Client: My target is the ribonuclease P protein component from Erysipelotrichales: MKKEYRVKKNEDFSRIIKRKQSMANRTFIIYYLKNDIGHARIGISVSKKLGKAVIRNKIKRQVRMIVKETINLDDNYDYIVIVRNKFLDLNFTSNLKEFNYLYEKILKRMEN

My starting minibinder is: DKEELKKILKEYLEKAEDAESEEEFLKIRKEFYKKVRKFSGSKSYRKAVQAFDIAYHMWKNFRAMGLKDFPFDYDLMASFIDQ

Here is the predicted structure of the unmutated complex.
């Protein structure tokens, strides 16, 4: 995922987190906030509790793949994806399904 | 110095993992501020303070949703100090 599609600055994280606009299931918490950039940006948070650095980096790569399969990157929204421990219990296809279900709920809320 | 600020940030985020109440979390935050005060006035200091503030709000949001997860990505939080 190109750097322009990443939420990396602490100011952006602060703004998104403090807005408290989020949805959660067993596997993910997703914050979302409208931006003026012209495309989506995604930040990924993987807690130290989910494993050592090699495992956490693998999780981040899998989440980047899931995001590319699901989120419309042309939307003007910033997202922060927080991975929950249940992620470790599921395979890639199941995690993709859990993410897409949550994203579809977010899309419905954005319509209103 | 950035590396010392990162060490202190990780240490106090680890203490905050065990907080059972907002009062306890805020006490840990106060101790964190005391520990990093000698770096006051630097950009890295401001980034460290902002990182802990983000952690506090994430912690509050999780508790408000009834989630007992510990949300802190220490590498991500420490990376804010490098900005």
């Amino acid at each position: 995922m190109k750097k322009e599609y990443r939420v990396k600055k602490n100011e952006d994280f602060s703004r998104i987190i403090k807005r408290k606009q989020s949805m959660a299931n067993r596997t993910f918490i997703i914050y979302y906030l409208k931006n003026d950039i012209g495309h989506a940006r995604i930040g990924i948070s993987v807690s130290k509790k989910l494993g050592k650095a090699v495992i956490r980096n693998k999780i981040k790569r899998q989440v980047r793949m899931i995001v590319k399969e699901t989120i419309n990157l042309d939307d003007n929204y910033d997202y922060i994806v927080i991975v929950r421990n249940k992620f470790l219990d599921l395979n890639f296809t199941s995690n993709l399904k859990e993410f897409n279900y949550l994203y579809e709920k977010i899309l419905k809320r954005m319509e209103n | 110095d950035k590396e010392e600020l990162k060490k202190i940030l990780k240490e106090y985020l680890e203490k905050a993992e065990d907080a059972e109440s907002e009062e306890e979390f805020l006490k840990i935050r106060k101790e964190f501020y005391k520990k990093v005060r000698k770096f006051s006035g630097s950009k890295s200091y401001r980034k460290a303070v902002q990182a802990f503030d983000i952690a506090y709000h994430m912690w509050k949001n999780f508790r408000a949703m009834g989630l007992k997860d510990f949300p802190f990505d220490y590498d991500l939080m420490a990376s804010f100090i490098d900005q």

Consultant: Every structure and outcome here comes from computer prediction, with no binding measured.

Client: Binder loop residue Phe70 rests against target Lys49, and its backbone hydrogen-bonds to target Ser47. I need something at least as good as the start. Does Phe70→Leu clear that bar?

Consultant: No, it is predicted to fall short. Leucine finds no lasting contact, and binder Phe72 loses its backbone bond to target Lys48. The ring may help position this loop.

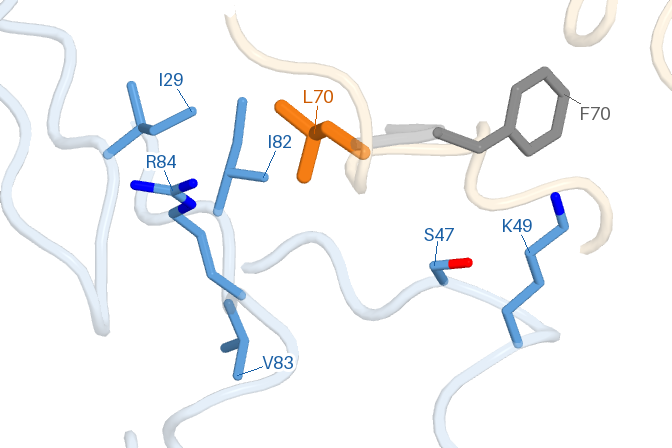
Phe70→Leu, with the old side chain gray, the new one orange, and target residues including Ser47 and Lys49 blue. These views use one predicted model apiece and draw its polar contacts as dashes; the description keeps to bonds found in a majority of the models.

Client: Asp53, in binder helix 3, forms a salt bridge with target Lys18. Would Asp53→Asn tighten or loosen the grip?

Consultant: Loosen it greatly, the prediction says. No reliable bound arrangement emerges. Asparagine is similar in size but neutral, suggesting that the charge matters.

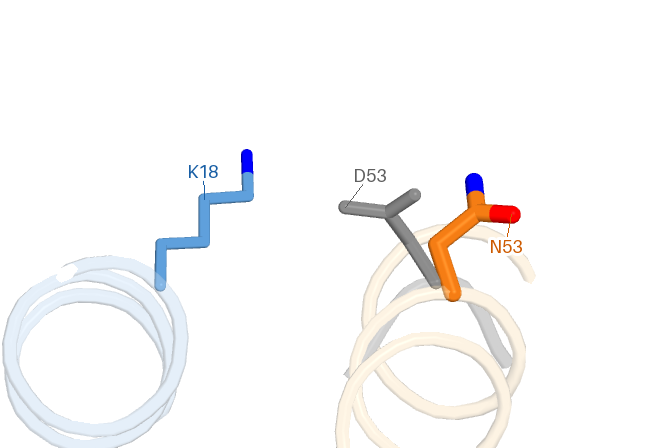
Asp53→Asn beside target Lys18.

Client: Binder loop residue Asp73 touches the target's Ser45 and Val46, hydrogen-bonds to the latter's backbone and pairs with target Lys60. How's binding affected by Asp73→Asn?

Consultant: Very negatively, in the model. The binder cannot be placed with confidence, so the charge facing target Lys60 probably anchors the loop.

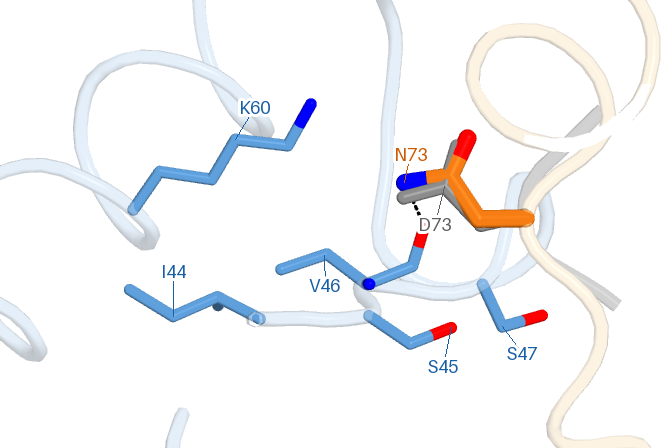
Asp73→Asn with target Ser45, Val46 and Lys60.

Client: Does Asp73→Ser, replacing that same partner of target Lys60, at least match the start?

Consultant: No, it is predicted to fall far short. Serine makes only a backbone hydrogen bond to target Ser45, apparently a poor substitute for aspartate's network.

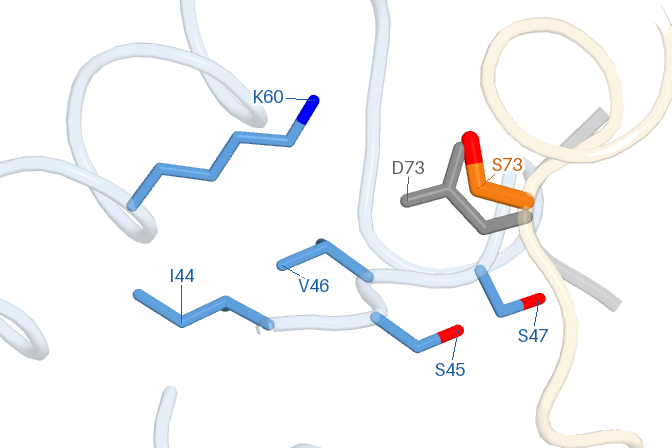
Asp73→Ser near target Ser45, Val46 and Lys60.

Client: Asp75, in binder helix 4, pairs with target Arg56. Would Asp75→Tyr strengthen or weaken the hold?

Consultant: Weaken it, as modelled. Tyrosine lies against target Lys48 and Arg56, but the salt bridge goes and the preceding loop's backbone bonds rearrange. Packing seems not to replace the charge pair.

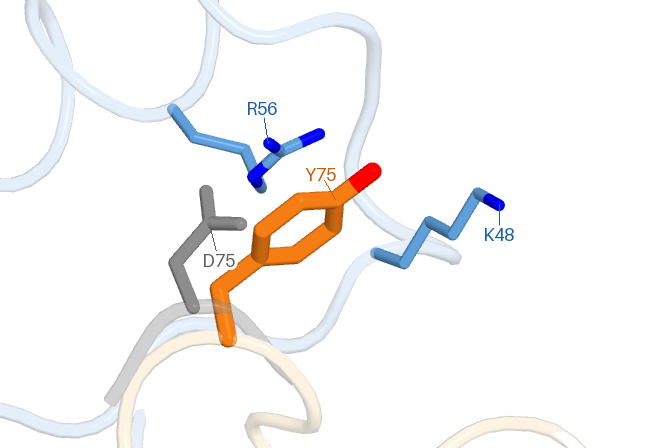
Asp75→Tyr with target Lys48 and Arg56.

Client: Asn61, in binder helix 3, hydrogen-bonds to the target's Tyr31 and Ile17 backbone. What does Asn61→Asp do to binding?

Consultant: Little, by prediction. Aspartate keeps the bond to target Tyr31 and trades the other for a salt bridge with target Lys20, perhaps an even exchange. The start remains the working design.

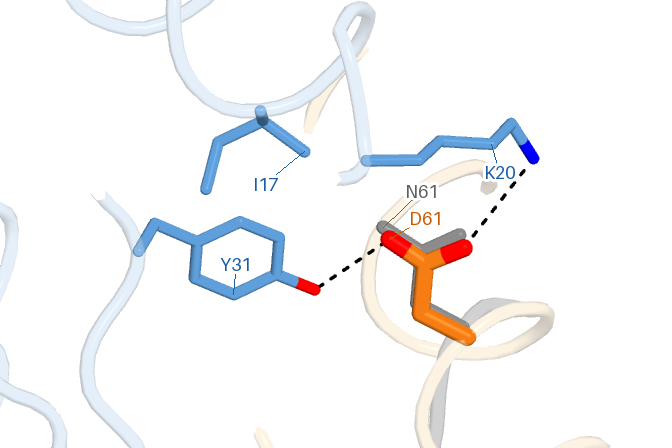
Asn61→Asp among target Ile17, Lys20 and Tyr31.

Client: Back at the binder's bridge to target Lys18, does the Asp53→Thr variant measure up?

Consultant: No, its computed binding is far worse. Threonine only grazes that lysine, and several helix 3 contacts disappear. Lost charge is the likely cause, possibly compounded by threonine's poor fit in helices.

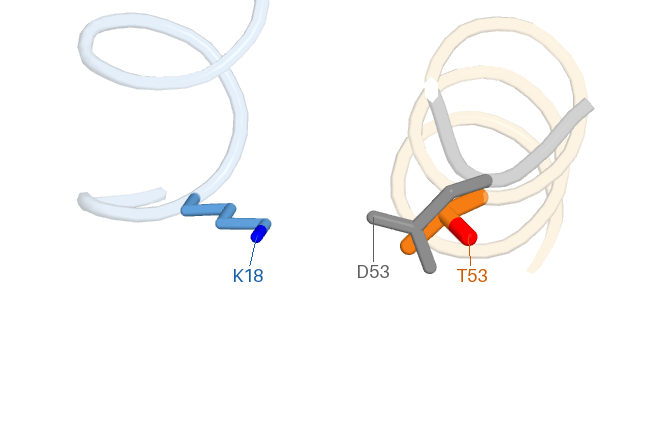
Asp53→Thr next to target Lys18.

Client: Lys47, in binder helix 3, hydrogen-bonds to target Asn10 and pairs with target Glu11. Would Lys47→Asn tighten or loosen the grip?

Consultant: Tighten it, according to the prediction, so this swap enters the working design. The salt bridge goes, but the new residue's backbone bonds to target Asn10, and binder Gln50 settles against target Asn10 and Ser14. The helix may seat better.

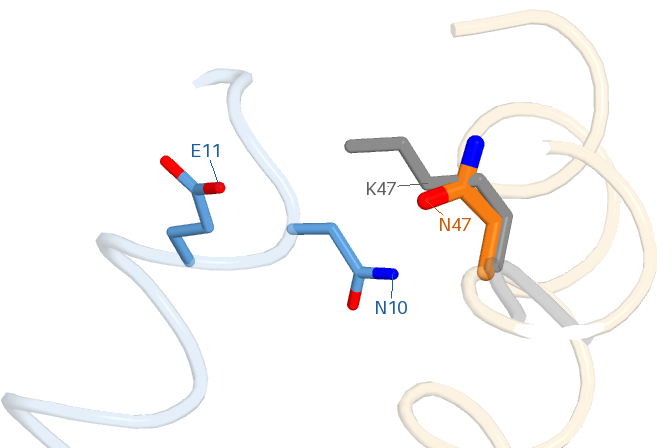
Lys47→Asn with target Asn10 and Glu11.

Client: His57, on the same binder helix, leans on target Lys18. How's binding affected by His57→Leu?

Consultant: Negatively, in the model. Leucine still touches the lysine, but binder Asp53 loses its bridge to it. Histidine may help hold that pair together.

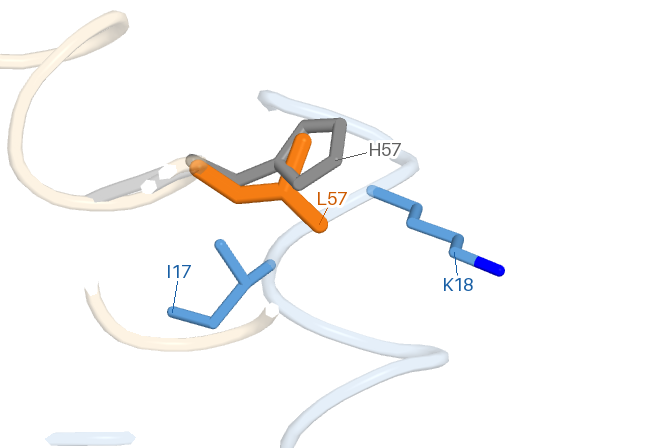
His57→Leu beside target Ile17 and Lys18.

Client: Binder loop residue Leu67 sits against target Ile29 and Arg84. Is the Leu67→Ile variant at least as good as the working design?

Consultant: No, it is expected to bind less well. Isoleucine keeps both partners, but binder Asp69 and Phe70 lose contacts. Branching nearer the backbone may distort the loop.

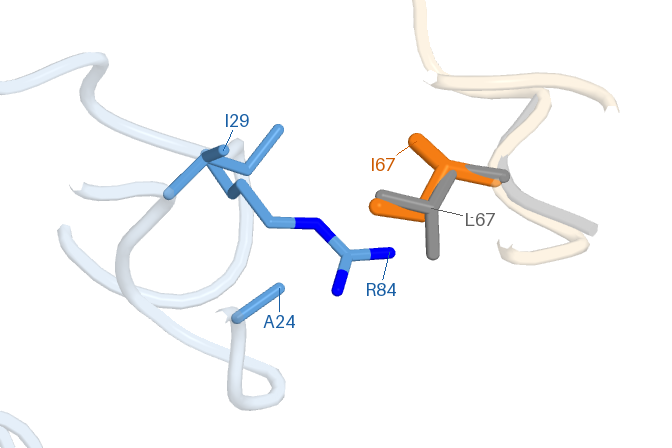
Leu67→Ile with target Ala24, Ile29 and Arg84.

Client: Binder Asn47 bonds to target Asn10 through its backbone. Would Asn47→Ser firm up or slacken the hold?

Consultant: Slacken it, as predicted. Serine hardly reaches that residue, and binder Gln50 leaves target Ser14. Asparagine's benefit therefore seems to involve more than removing lysine.

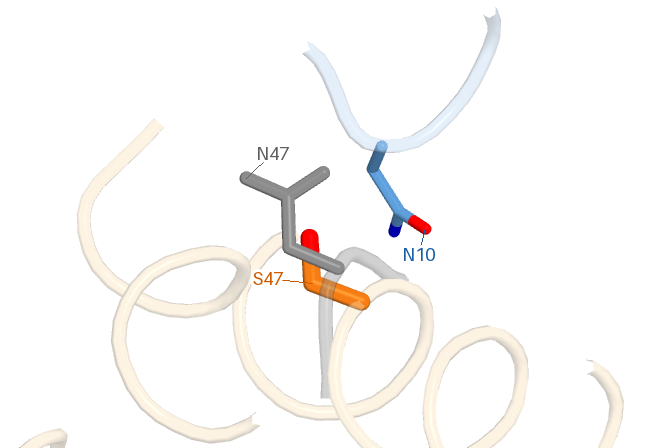
Asn47→Ser near target Asn10.

Client: Gln50, in binder helix 3, hydrogen-bonds to target Asn10 and touches target Ser14. How does binding respond to Gln50→Phe?

Consultant: Very badly, in the prediction. The ring covers target Asn10, Glu11 and Ser14 but cannot supply the hydrogen bond. This polar patch probably suits a polar partner.

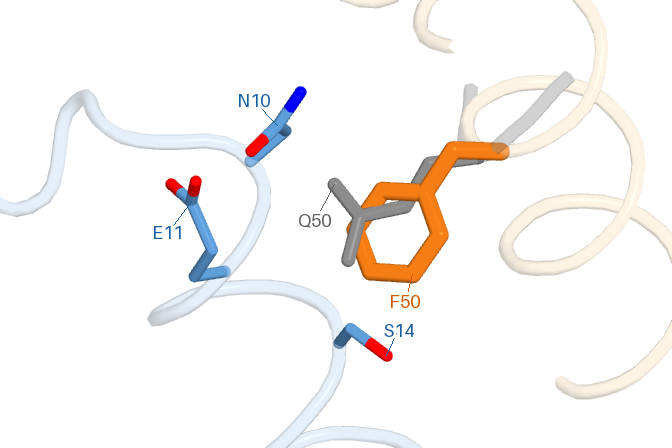
Gln50→Phe with target Asn10, Glu11 and Ser14.

Client: Binder loop residue Asp69 lies against target Arg84 in a salt bridge. Does Asp69→Gly clear the bar?

Consultant: No, the modelled variant falls short. Glycine holds no steady contact, and losing the charge pair is the simplest explanation.

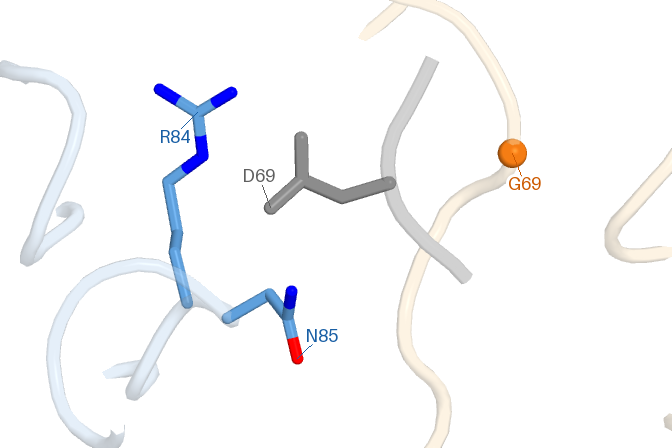
Asp69→Gly near target Arg84 and Asn85.

Client: Pro71, in that binder loop, only brushes target Ser45 and Ser47. Would Pro71→Gly tighten or loosen the grip?

Consultant: Tighten it, the model suggests, and the swap joins Lys47→Asn in the working design. Glycine itself touches little. However, binder Glu17 and Asp18 engage target Lys49, and binder Met65 meets target Ile29, while binder Gln50 and Phe70 give up some contacts. A more flexible loop may allow a better overall fit.

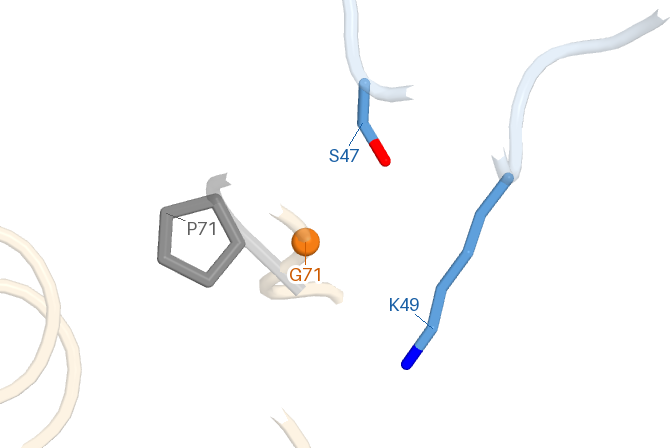
Pro71→Gly with target Ser47 and Lys49.

Client: Binder Asp69 now bonds to the backbone of target Asn85 as well as pairing with target Arg84. How's binding affected by Asp69→Val?

Consultant: Negatively, as computed. Valine keeps neither partner, presumably because its side chain offers no charge or hydrogen bonding.

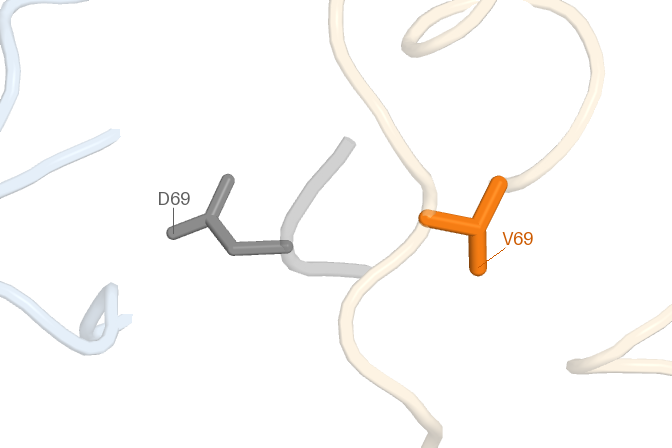
Asp69→Val, with the old binder laid onto the new pose and no target residue near enough to draw.

Client: Met65, in binder helix 3, contacts target Ile29. Does the Met65→Tyr variant hold its own?

Consultant: Yes, it roughly matches the working design in prediction, though it isn't carried forward. Tyrosine hydrogen-bonds to target Ser22 and Met23 and touches target Ala24 and Ile29. Those gains may be offset as binder Lys60 nears the like-charged target Lys20 and binder Asn61 loses its bond to target Ile17.

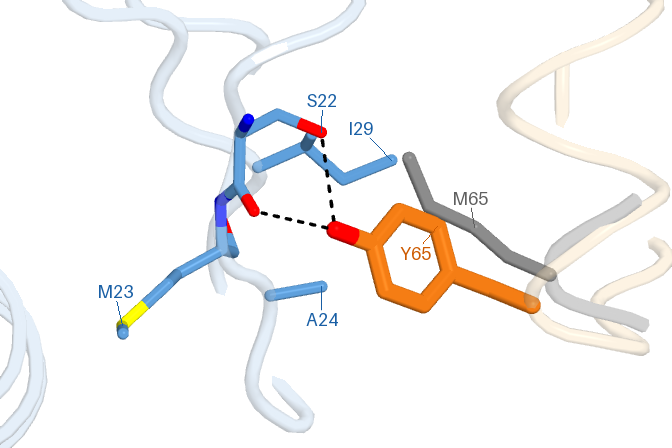
Met65→Tyr among target Ser22, Met23, Ala24 and Ile29.

Client: Binder Asp53 still pairs with target Lys18. Would Asp53→Leu strengthen or weaken the hold?

Consultant: Weaken it, by prediction. Leucine scarcely meets the lysine, and binder Gln50 loses its bond to target Asn10. Since leucine suits helices, the missing charge again looks responsible.

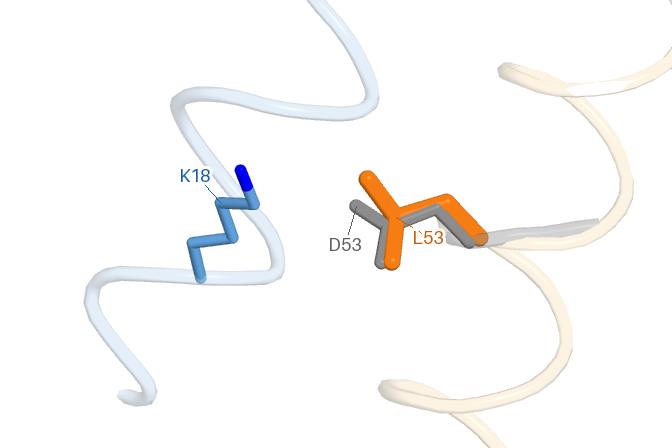
Asp53→Leu beside target Lys18.

Client: Binder Asn61 still bonds to target Ile17 and Tyr31. How's binding affected by Asn61→Gly?

Consultant: It isn't, really, in the model, and the working design stays. Glycine loses both bonds and just skims target Tyr31. The contacts don't explain why that costs so little.

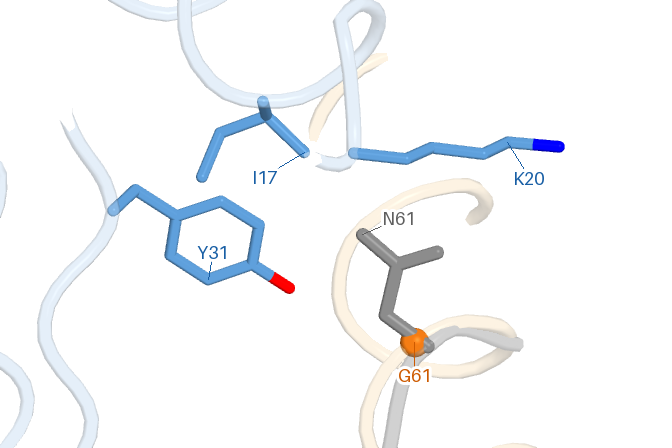
Asn61→Gly with target Ile17, Lys20 and Tyr31.

Client: Which design comes out best overall?

Consultant: The one carrying Lys47→Asn and Pro71→Gly. It is predicted to be far better than the start, with a confidently modelled interface: DKEELKKILKEYLEKAEDAESEEEFLKIRKEFYKKVRKFSGSKSYRNAVQAFDIAYHMWKNFRAMGLKDFGFDYDLMASFIDQ

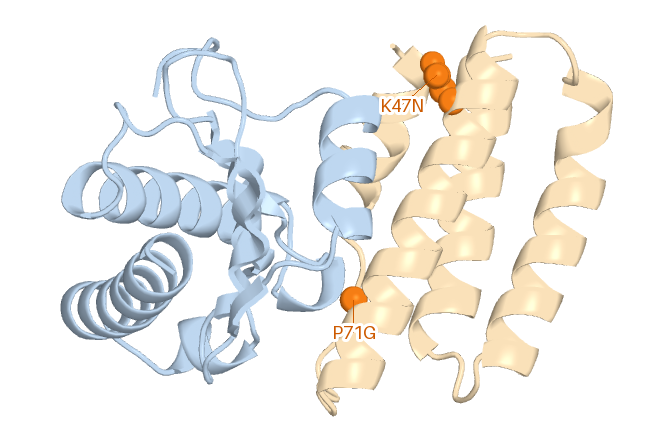
The final complex, with the target pale blue, the binder pale orange and side chains that differ from the start as orange spheres.

Client: So what does this target want from a binder?

Consultant: The predictions favor acidic side chains facing its basic ones: binder Asp53, Asp69, Asp73 and Asp75 opposite target Lys18, Arg84, Lys60 and Arg56, respectively. Every neutral replacement tried there does worse, and even asparagine is very costly at 53 and 73.

Along binder helix 3, they favor polar Asn47 and Gln50 by target Asn10, and His57 by target Lys18. In the binder's loop, they favor leucine at 67, an aromatic ring at 70 and flexible glycine at 71. Binder Ile54, Leu76 and Phe80 gather around target Phe13, and binder Met58 meets target Ile17 and Ile82, though no swap tests these hydrophobic contacts. Binder positions 61 and 65 tolerate the swaps tried.

The predictions argue against removing those charge pairs, putting a large nonpolar ring at binder position 50, or assuming that similar hydrophobic residues are interchangeable in the loop.